The binder covered a stretch of β-strands and adjoining loops on a YbjP/YqhG family protein from Rahnella. This surface mixed hydrophobic side chains with polar and charged ones, and ran out to the target's C-terminus.

Target sequence: MRRYILAAMMFTCVARAETTPQQQAEIFYRWYIQQVSGLENPLENPKLSGYVEHGTYASLMKAYKVNEIDVDYFTKVQDFDDKDWLQHITAEKVVIDPVCTNVYMSFGLADRKRVAACFVRDKGGWKIRSVTDLP

Starting design, a 93-residue helical minibinder: NELEKKIEKLLEELEILIVRLQQYKDYFKEEDDDDDDDEDDEILIEFYTEYKRLKKKFKNGDDDDDVLVKLIALIEFAKKLIDFFEKKLKKKQ

All structures and binding outcomes here were computed, and none was measured.

Binder helix 1 lay across the target's strands, from Y104 and R114 to the P98–V99 loop. Helix 2 met the target's tail at D133 and P135, and helix 3 touched target V99. Each round made substitutions in the incumbent, the best binder so far.

## Round 1

Y24->S, Y51->F and K55->L were made together. Y24 had rested on target P98 and V99. Y51 and K55 had both lain against target P135, with K55 hydrogen-bonding to its backbone.

With these substitutions, the binder appeared to bind far less tightly in the model. It shifted position, and none of the new side chains kept a steady contact. Serine is probably too small to cover the proline–valine loop, though its share of the loss was not isolated.

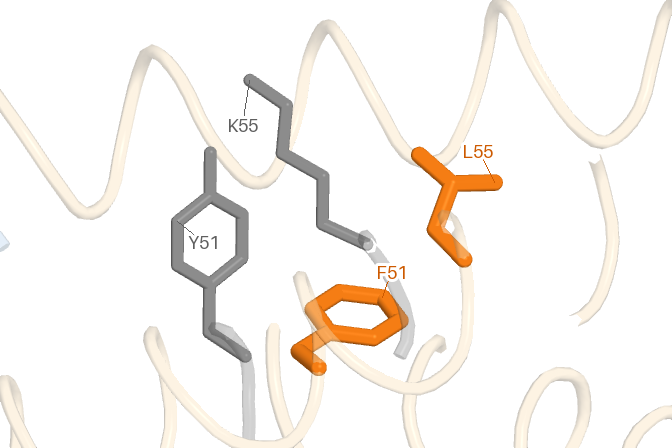
K55->L and Y51->F, with the old binder laid onto the new pose and no target residue near enough to draw; in the close-ups, old side chains are gray, new ones orange and target residues blue. Dashes in these pictures mark polar contacts in a single prediction; the text goes by what most predictions agree on, which may be fewer bonds.

## Round 2

This round combined E12->K, Q23->Y and D26->S. Q23 had sat against target C100 and C118, hydrogen-bonding to S130 and T132. D26 had grazed target S130, and E12 had no lasting contact.

Predicted affinity fell steeply, and the binder could not be placed reliably. A tyrosine ring may have been too bulky for the space that glutamine filled.

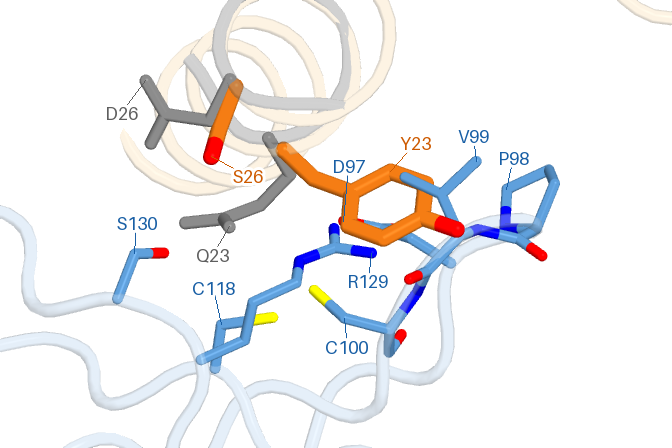
Q23->Y and D26->S laid onto the earlier pose, near target C100, C118, R129 and S130.

## Round 3

The substitutions were I16->L, Y48->H and E86->R. I16 had touched target V95, Y48 had hydrogen-bonded to the backbone of target D133, and E86 had brushed target P98.

In silico, affinity declined sharply relative to the incumbent. L16 leaned on target Y104 instead, H48 only skimmed target T132 and D133, and R86 made no steady contact. Histidine's shorter reach plausibly cost the backbone hydrogen bond.

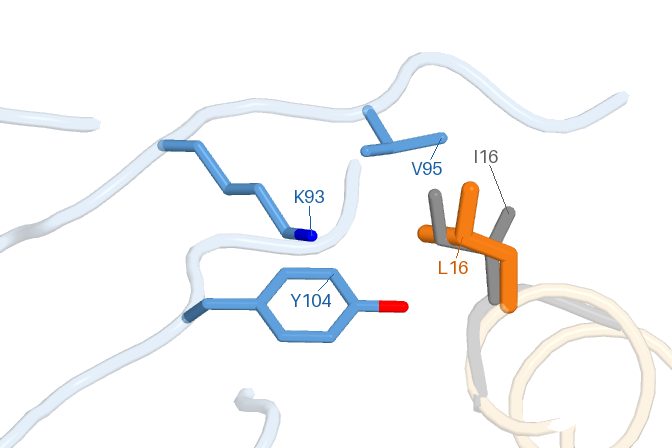
I16->L beside target K93, V95 and Y104.

## Round 4

D33->G altered a binder loop and F47->L altered helix 2. Neither old residue had held a contact with the target.

The pair made predicted binding stronger, and the variant became the incumbent. The new residues also stayed clear of the target, so contacts did not explain the gain. An effect on the binder's own fold was possible.

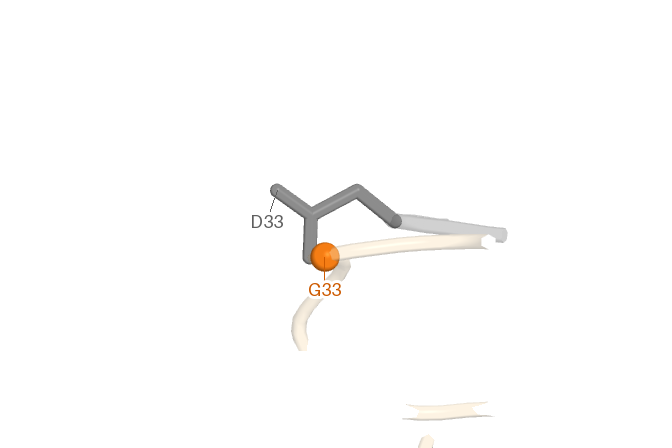
D33->G, with no target residue near enough to draw.

## Round 5

Q22->E and Q23->K were joined by Y48->M. Q22 had grazed target T132, Q23 still lay by the target's cysteines, and Y48 touched target P135 as well as bonding to D133.

The modelled binder appeared to hold the target much less tightly. E22 settled against target T132 and K23 formed a salt bridge with target D97, but binder R20 lost its own bridge to D97. M48 lost touch with the tail, and binder Y24 and Y27 each gave up a contact with the P98–V99 loop. The new charge pair apparently could not offset these losses.

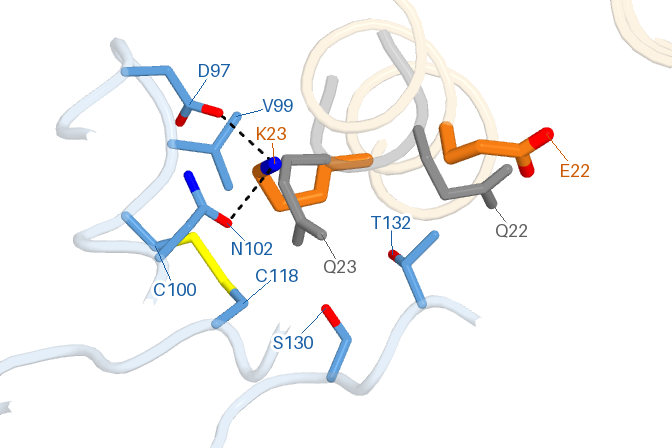
Q23->K and Q22->E among target D97, C100, N102 and T132.

## Round 6

E12->D was paired with K55->L. In the incumbent, E12 formed a salt bridge with target K93. K55 bonded to the backbone of target P135 and lay near the like charge of target R114.

Expected affinity stayed about level, and the incumbent was kept. D12 lost the bridge, while L55 still lay against P135. Both polar interactions therefore seemed dispensable, and K55->L alone was unlikely to explain round 1.

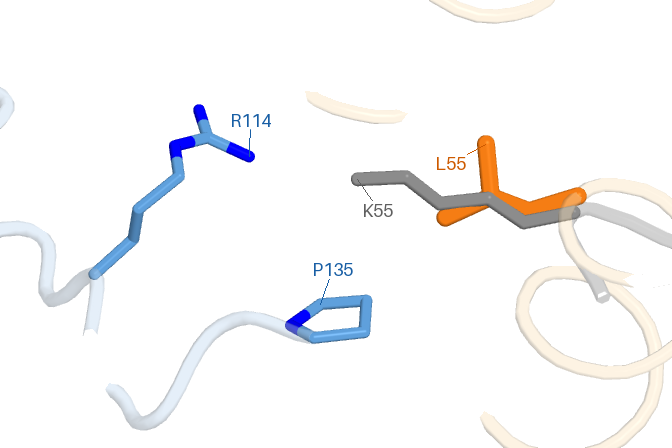
K55->L beside target R114 and P135.

## Round 7

R20->D and Y51->H came next. R20 had lain against target D97 in a salt bridge, and Y51 against target P135.

Computed affinity dropped far below the incumbent's, with no dependable pose. Aspartate at 20 would face a like charge, and histidine would offer the proline less hydrophobic surface. Either could have contributed.

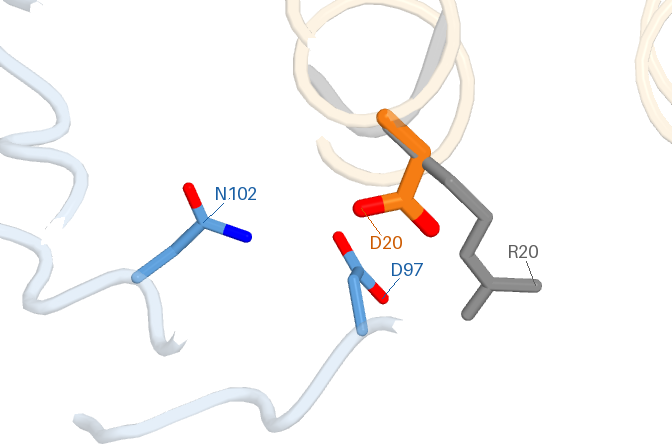
R20->D laid onto the earlier pose, near target D97 and N102.

## Round 8

D41->N in helix 2 accompanied I72->K in helix 3. Neither position had been in steady contact with the target.

The pair made little difference to predicted binding and was not retained. Both new residues remained away from the target, which probably explained the tolerance.

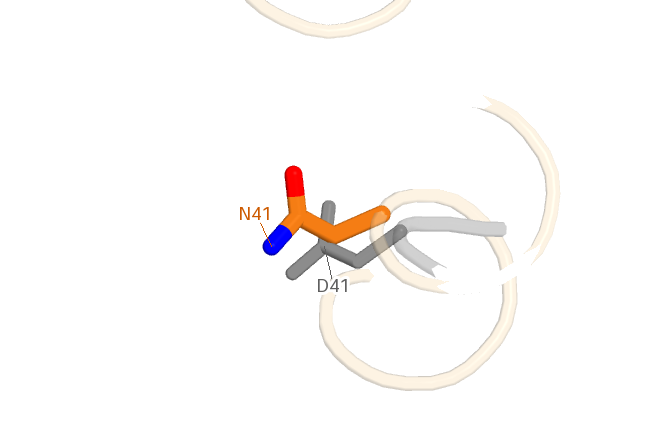
D41->N, with no target residue near enough to draw.

## Round 9

E15->Q and V19->L altered neighbouring turns of helix 1. E15 had touched target Y104 and L134 and formed a salt bridge with R114. V19 had nestled against target N102, Y104 and A116.

With these substitutions, the binder was predicted to bind far less tightly and had no convincing pose. Glutamine removed the charge facing R114, and leucine may have crowded a close fit against the strands.

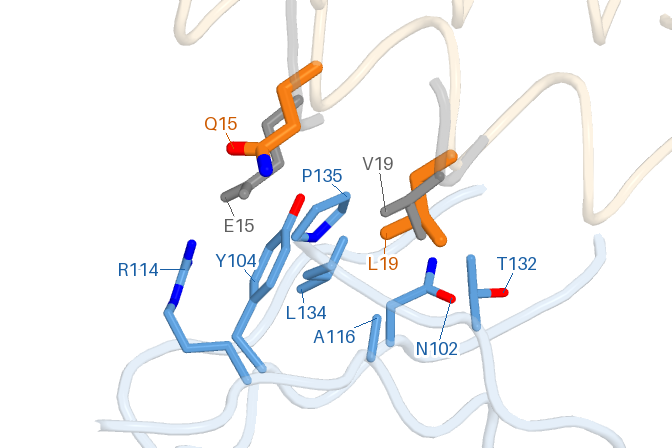
V19->L and E15->Q, with target N102, Y104, R114 and A116.

## Round 10

E12->W was tried with Y51->F. E12 had paired with target K93, and Y51 had rested on target P135.

Expected affinity decreased, though less drastically than in the previous round. W12 lay against K93 without a charge pair, and F51 kept the proline contact. Since round 6 had tolerated losing that bridge, tryptophan's bulk or the missing tyrosine hydroxyl seemed the likelier cause.

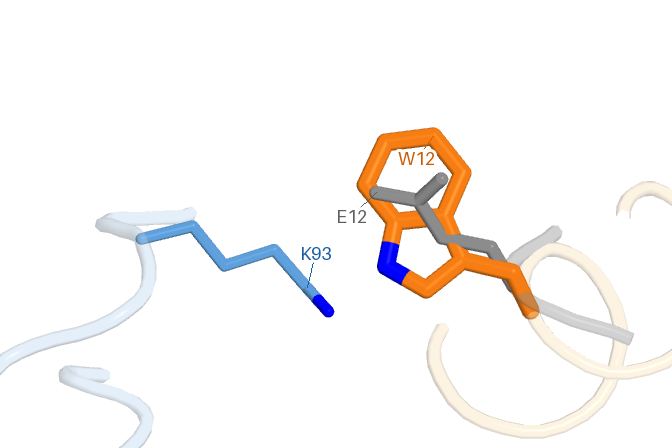
E12->W beside target K93.

## Round 11

R20->K, Q22->A and Q23->E all fell in the middle of helix 1. The old residues had, respectively, bridged to target D97, grazed T132, and lain against C100 and C118 while bonding to S130 and T132.

In silico, affinity declined greatly. The binder moved, and none of the new residues held a steady contact. R20->K preserved charge and Q23->E preserved size, suggesting that this stretch needed more than rough chemical similarity.

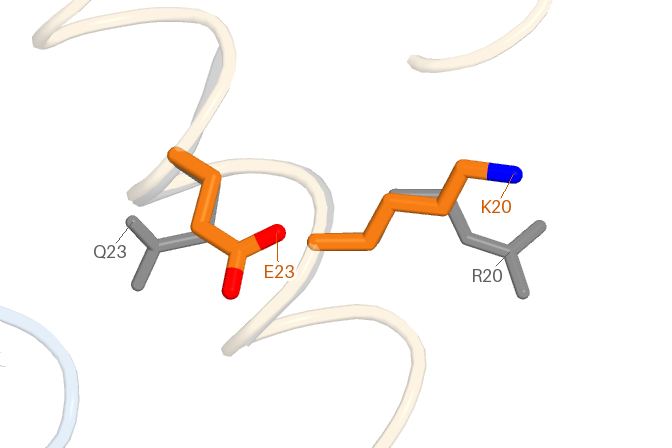
Q23->E and R20->K, with the old binder laid onto the new pose and no target residue near enough to draw.

## Round 12

This round brought together E30->Q, I45->K and K52->R. E30 had sat near the like charge of target E53, K52 had touched target P135, and I45 had no steady partner.

Predicted binding was essentially no different, so the incumbent stood. Q30 rested on target R129, R52 kept the proline contact, and K45 stayed free. The repulsion from E53 had probably cost little.

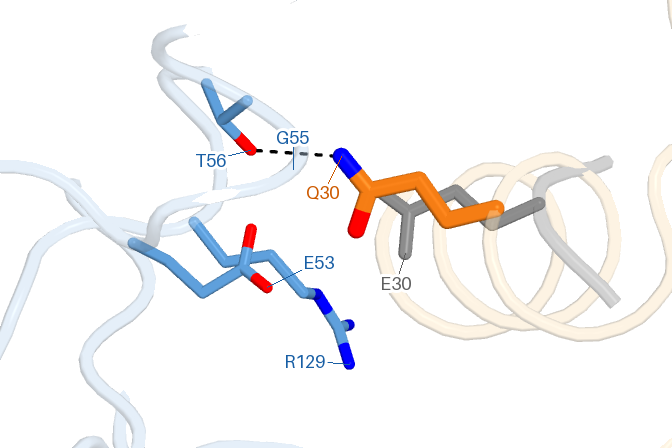
E30->Q near target E53, T56 and R129.

## Round 13

E15->D and Y24->T both shortened side chains. E15 had spanned target Y104, L134 and R114, while Y24 had covered target P98 and V99.

The binder appeared to bind much less tightly in the model. D15 kept the R114 salt bridge but no longer touched Y104 or L134, and T24 lost the loop. Binder E12 and R20 also lost their bridges. The lost packing suggested that side-chain size mattered at one or both positions.

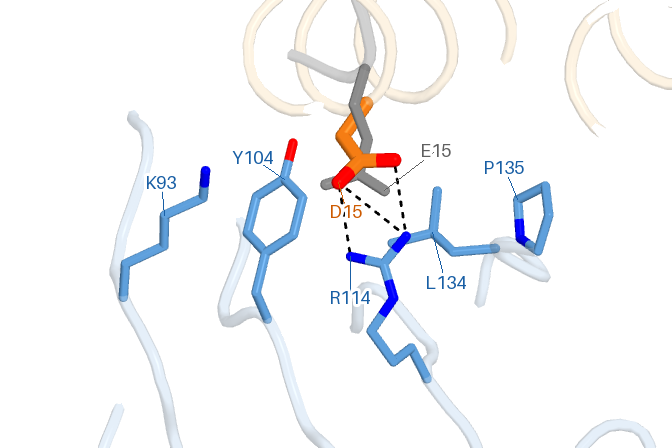
E15->D with target Y104, R114 and L134.

## Round 14

Q23->D was combined with D36->E in a binder loop and K92->L in helix 3. Only Q23 had contacted the target, at C100, C118, S130 and T132.

Predicted affinity increased, and this variant became the incumbent. D23 touched target D97 and C100, hydrogen-bonded to N102 and made a backbone hydrogen bond with R129. E36 and L92 made no steady contact.

The gain came despite D23 lying near the like charge of D97 and binder R20 losing its bridge to that residue. A short hydrogen-bond acceptor may have suited this spot, but Q23->D was never tested alone.

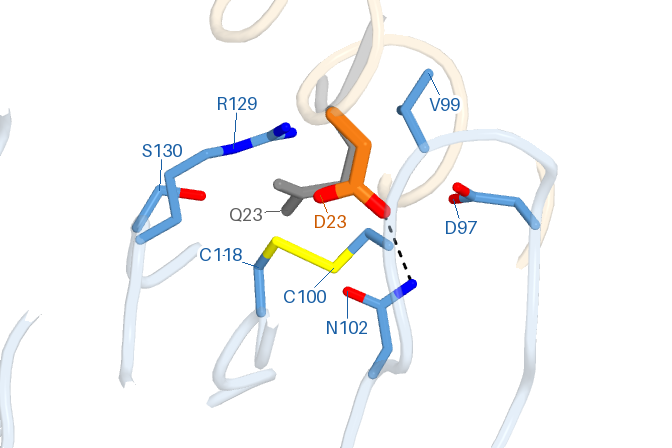
Q23->D among target D97, C100, N102 and R129.

## Round 15

E30->Q and K52->R were applied to the new incumbent. E30 now hydrogen-bonded to target T56 while remaining near E53, and K52 lay on target P135.

Computed affinity was on par with the incumbent's, and neither substitution was kept. Q30 preserved the T56 bond and R52 the proline contact, so each probably did the same job as its predecessor.

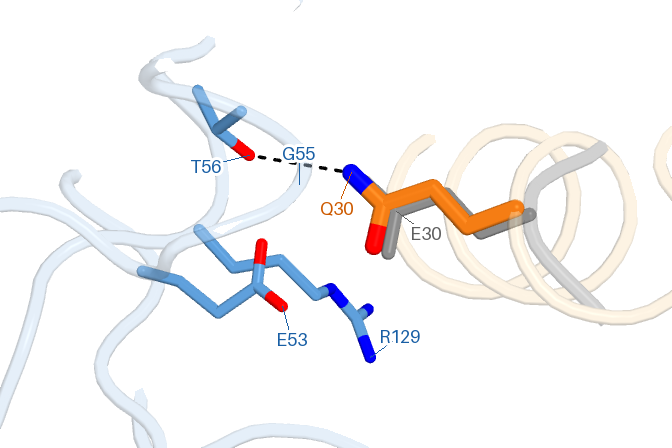
E30->Q beside target E53, T56 and R129.

## Round 16

E30->Q and K52->R were repeated with L89->F added. E30 and K52 had the contacts just described, and L89 had touched target V99.

The three left predicted binding much the same, and the incumbent remained. F89 reached target P98 as well as V99, Q30 bonded to target E53 and touched R129, and R52 stayed on P135. Extra contact at the rim apparently added little.

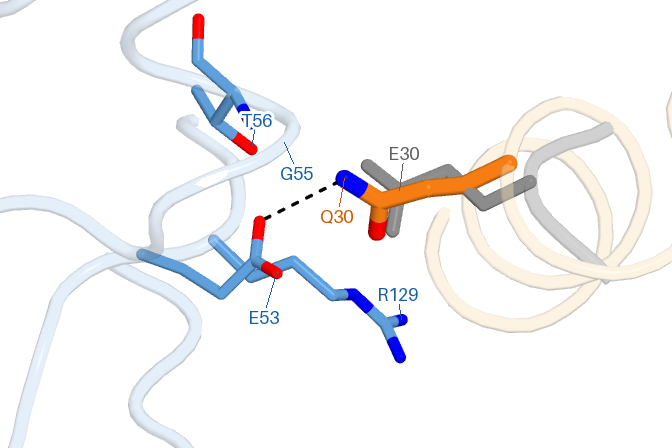
E30->Q with target E53, G55, T56 and R129.

## Round 17

Q22->N was paired with Y48->F. Q22 had only brushed target T132, whereas Y48 had bonded to the backbone of target D133 and rested on P135.

The binder was predicted to bind far less tightly, and no reliable pose emerged. Phenylalanine keeps the ring but lacks the hydroxyl. Together with the histidine and methionine variants, this pointed to the D133 hydrogen bond, although Q22->N may have contributed.

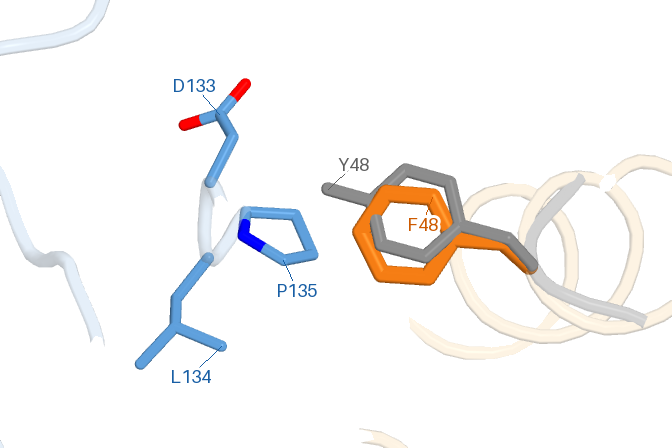
Y48->F laid onto the earlier pose, near target D133, L134 and P135.

## Round 18

The substitutions were D23->L, D26->N and Y51->L. D23 had bonded to target N102 and R129, D26 now bonded to target S130, and Y51 had lain on target P135.

Expected affinity decreased sharply. L23 packed against target V99, C100 and C118, L51 kept the proline contact, and binder R20 regained its bridge to target D97. However, the hydrogen bonds from positions 23 and 26 were gone, and hydrophobic contact seemed a poor replacement.

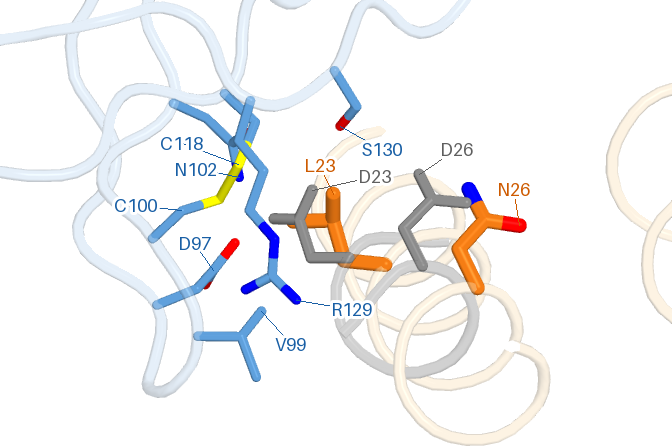
D23->L and D26->N among target V99, C100, N102, C118 and S130.

## Round 19

E15->N, D23->E and K52->E were made together. E15 had engaged target Y104, L134 and R114. D23 had bonded to target N102 and R129, and K52 had touched target P135.

In silico, affinity fell far below the incumbent's, and the binder had no trustworthy placement. Asparagine lacked glutamate's charge and reach, E23 may have been too long, and E52 put a negative charge near the target's C-terminus. Their effects could not be separated.

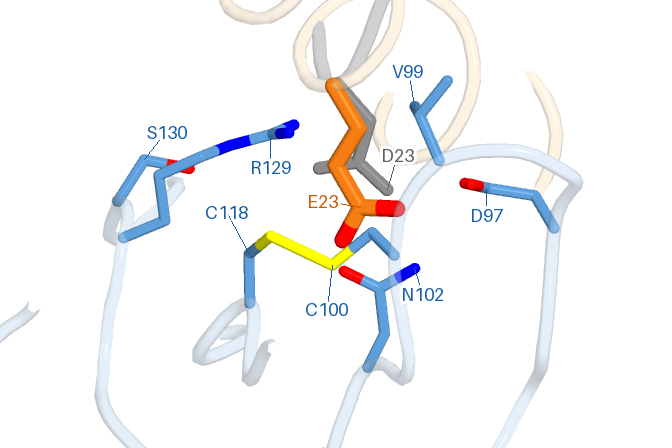
D23->E laid onto the earlier pose, near target D97, C100, N102 and R129.

## What the target wants

The best design came from round 14 and carried Q23->D, D33->G, D36->E, F47->L and K92->L. It had a confidently modelled interface and was predicted to bind better than the start.

Final design: NELEKKIEKLLEELEILIVRLQDYKDYFKEEDGDDEDDEDDEILIELYTEYKRLKKKFKNGDDDDDVLVKLIALIEFAKKLIDFFEKKLKKLQ

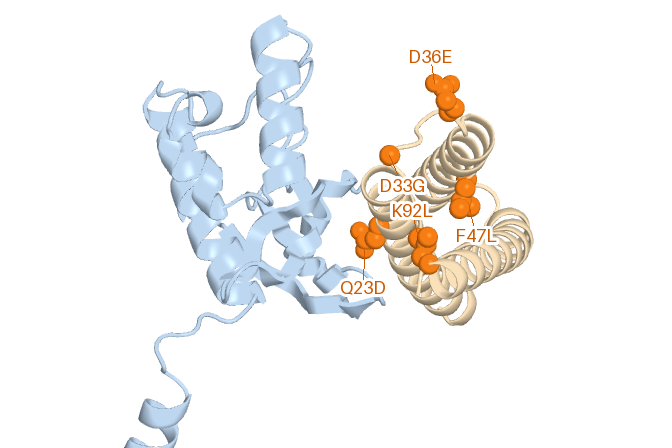
The final complex, with the target pale blue, the binder pale orange and side chains that differ from the start as orange spheres.

The predictions favored keeping helix 1 closely fitted to the strands, though every inference came from combined substitutions. Binder position 15 suited glutamate, long enough to touch target Y104 and L134 while pairing with R114. Compact hydrophobic residues, I16 and V19, covered target V95, Y104 and A116. Arginine at 20 lay against target D97, although its salt bridge was dispensable. Position 23 suited aspartate or glutamine, able to hydrogen-bond beside the target's cysteines, and D26 bonded to target S130.

Tyrosines covered the target's prolines and their neighbours: Y24 and Y27 at the P98–V99 loop, and Y48 and Y51 at the tail, where Y48 also bonded to the D133 backbone. Binder positions 30, 52, 55 and 89 accepted the substitutions Q, R, L and F, respectively, without a predicted gain.

The predictions argued against shortening or neutralizing E15, enlarging V19, replacing R20, shrinking Y24, or replacing Y48 or Y51. They also disfavored tyrosine, lysine, leucine or glutamate at 23. A new salt bridge or added hydrophobic contact was not enough when the existing packing and hydrogen bonds were lost.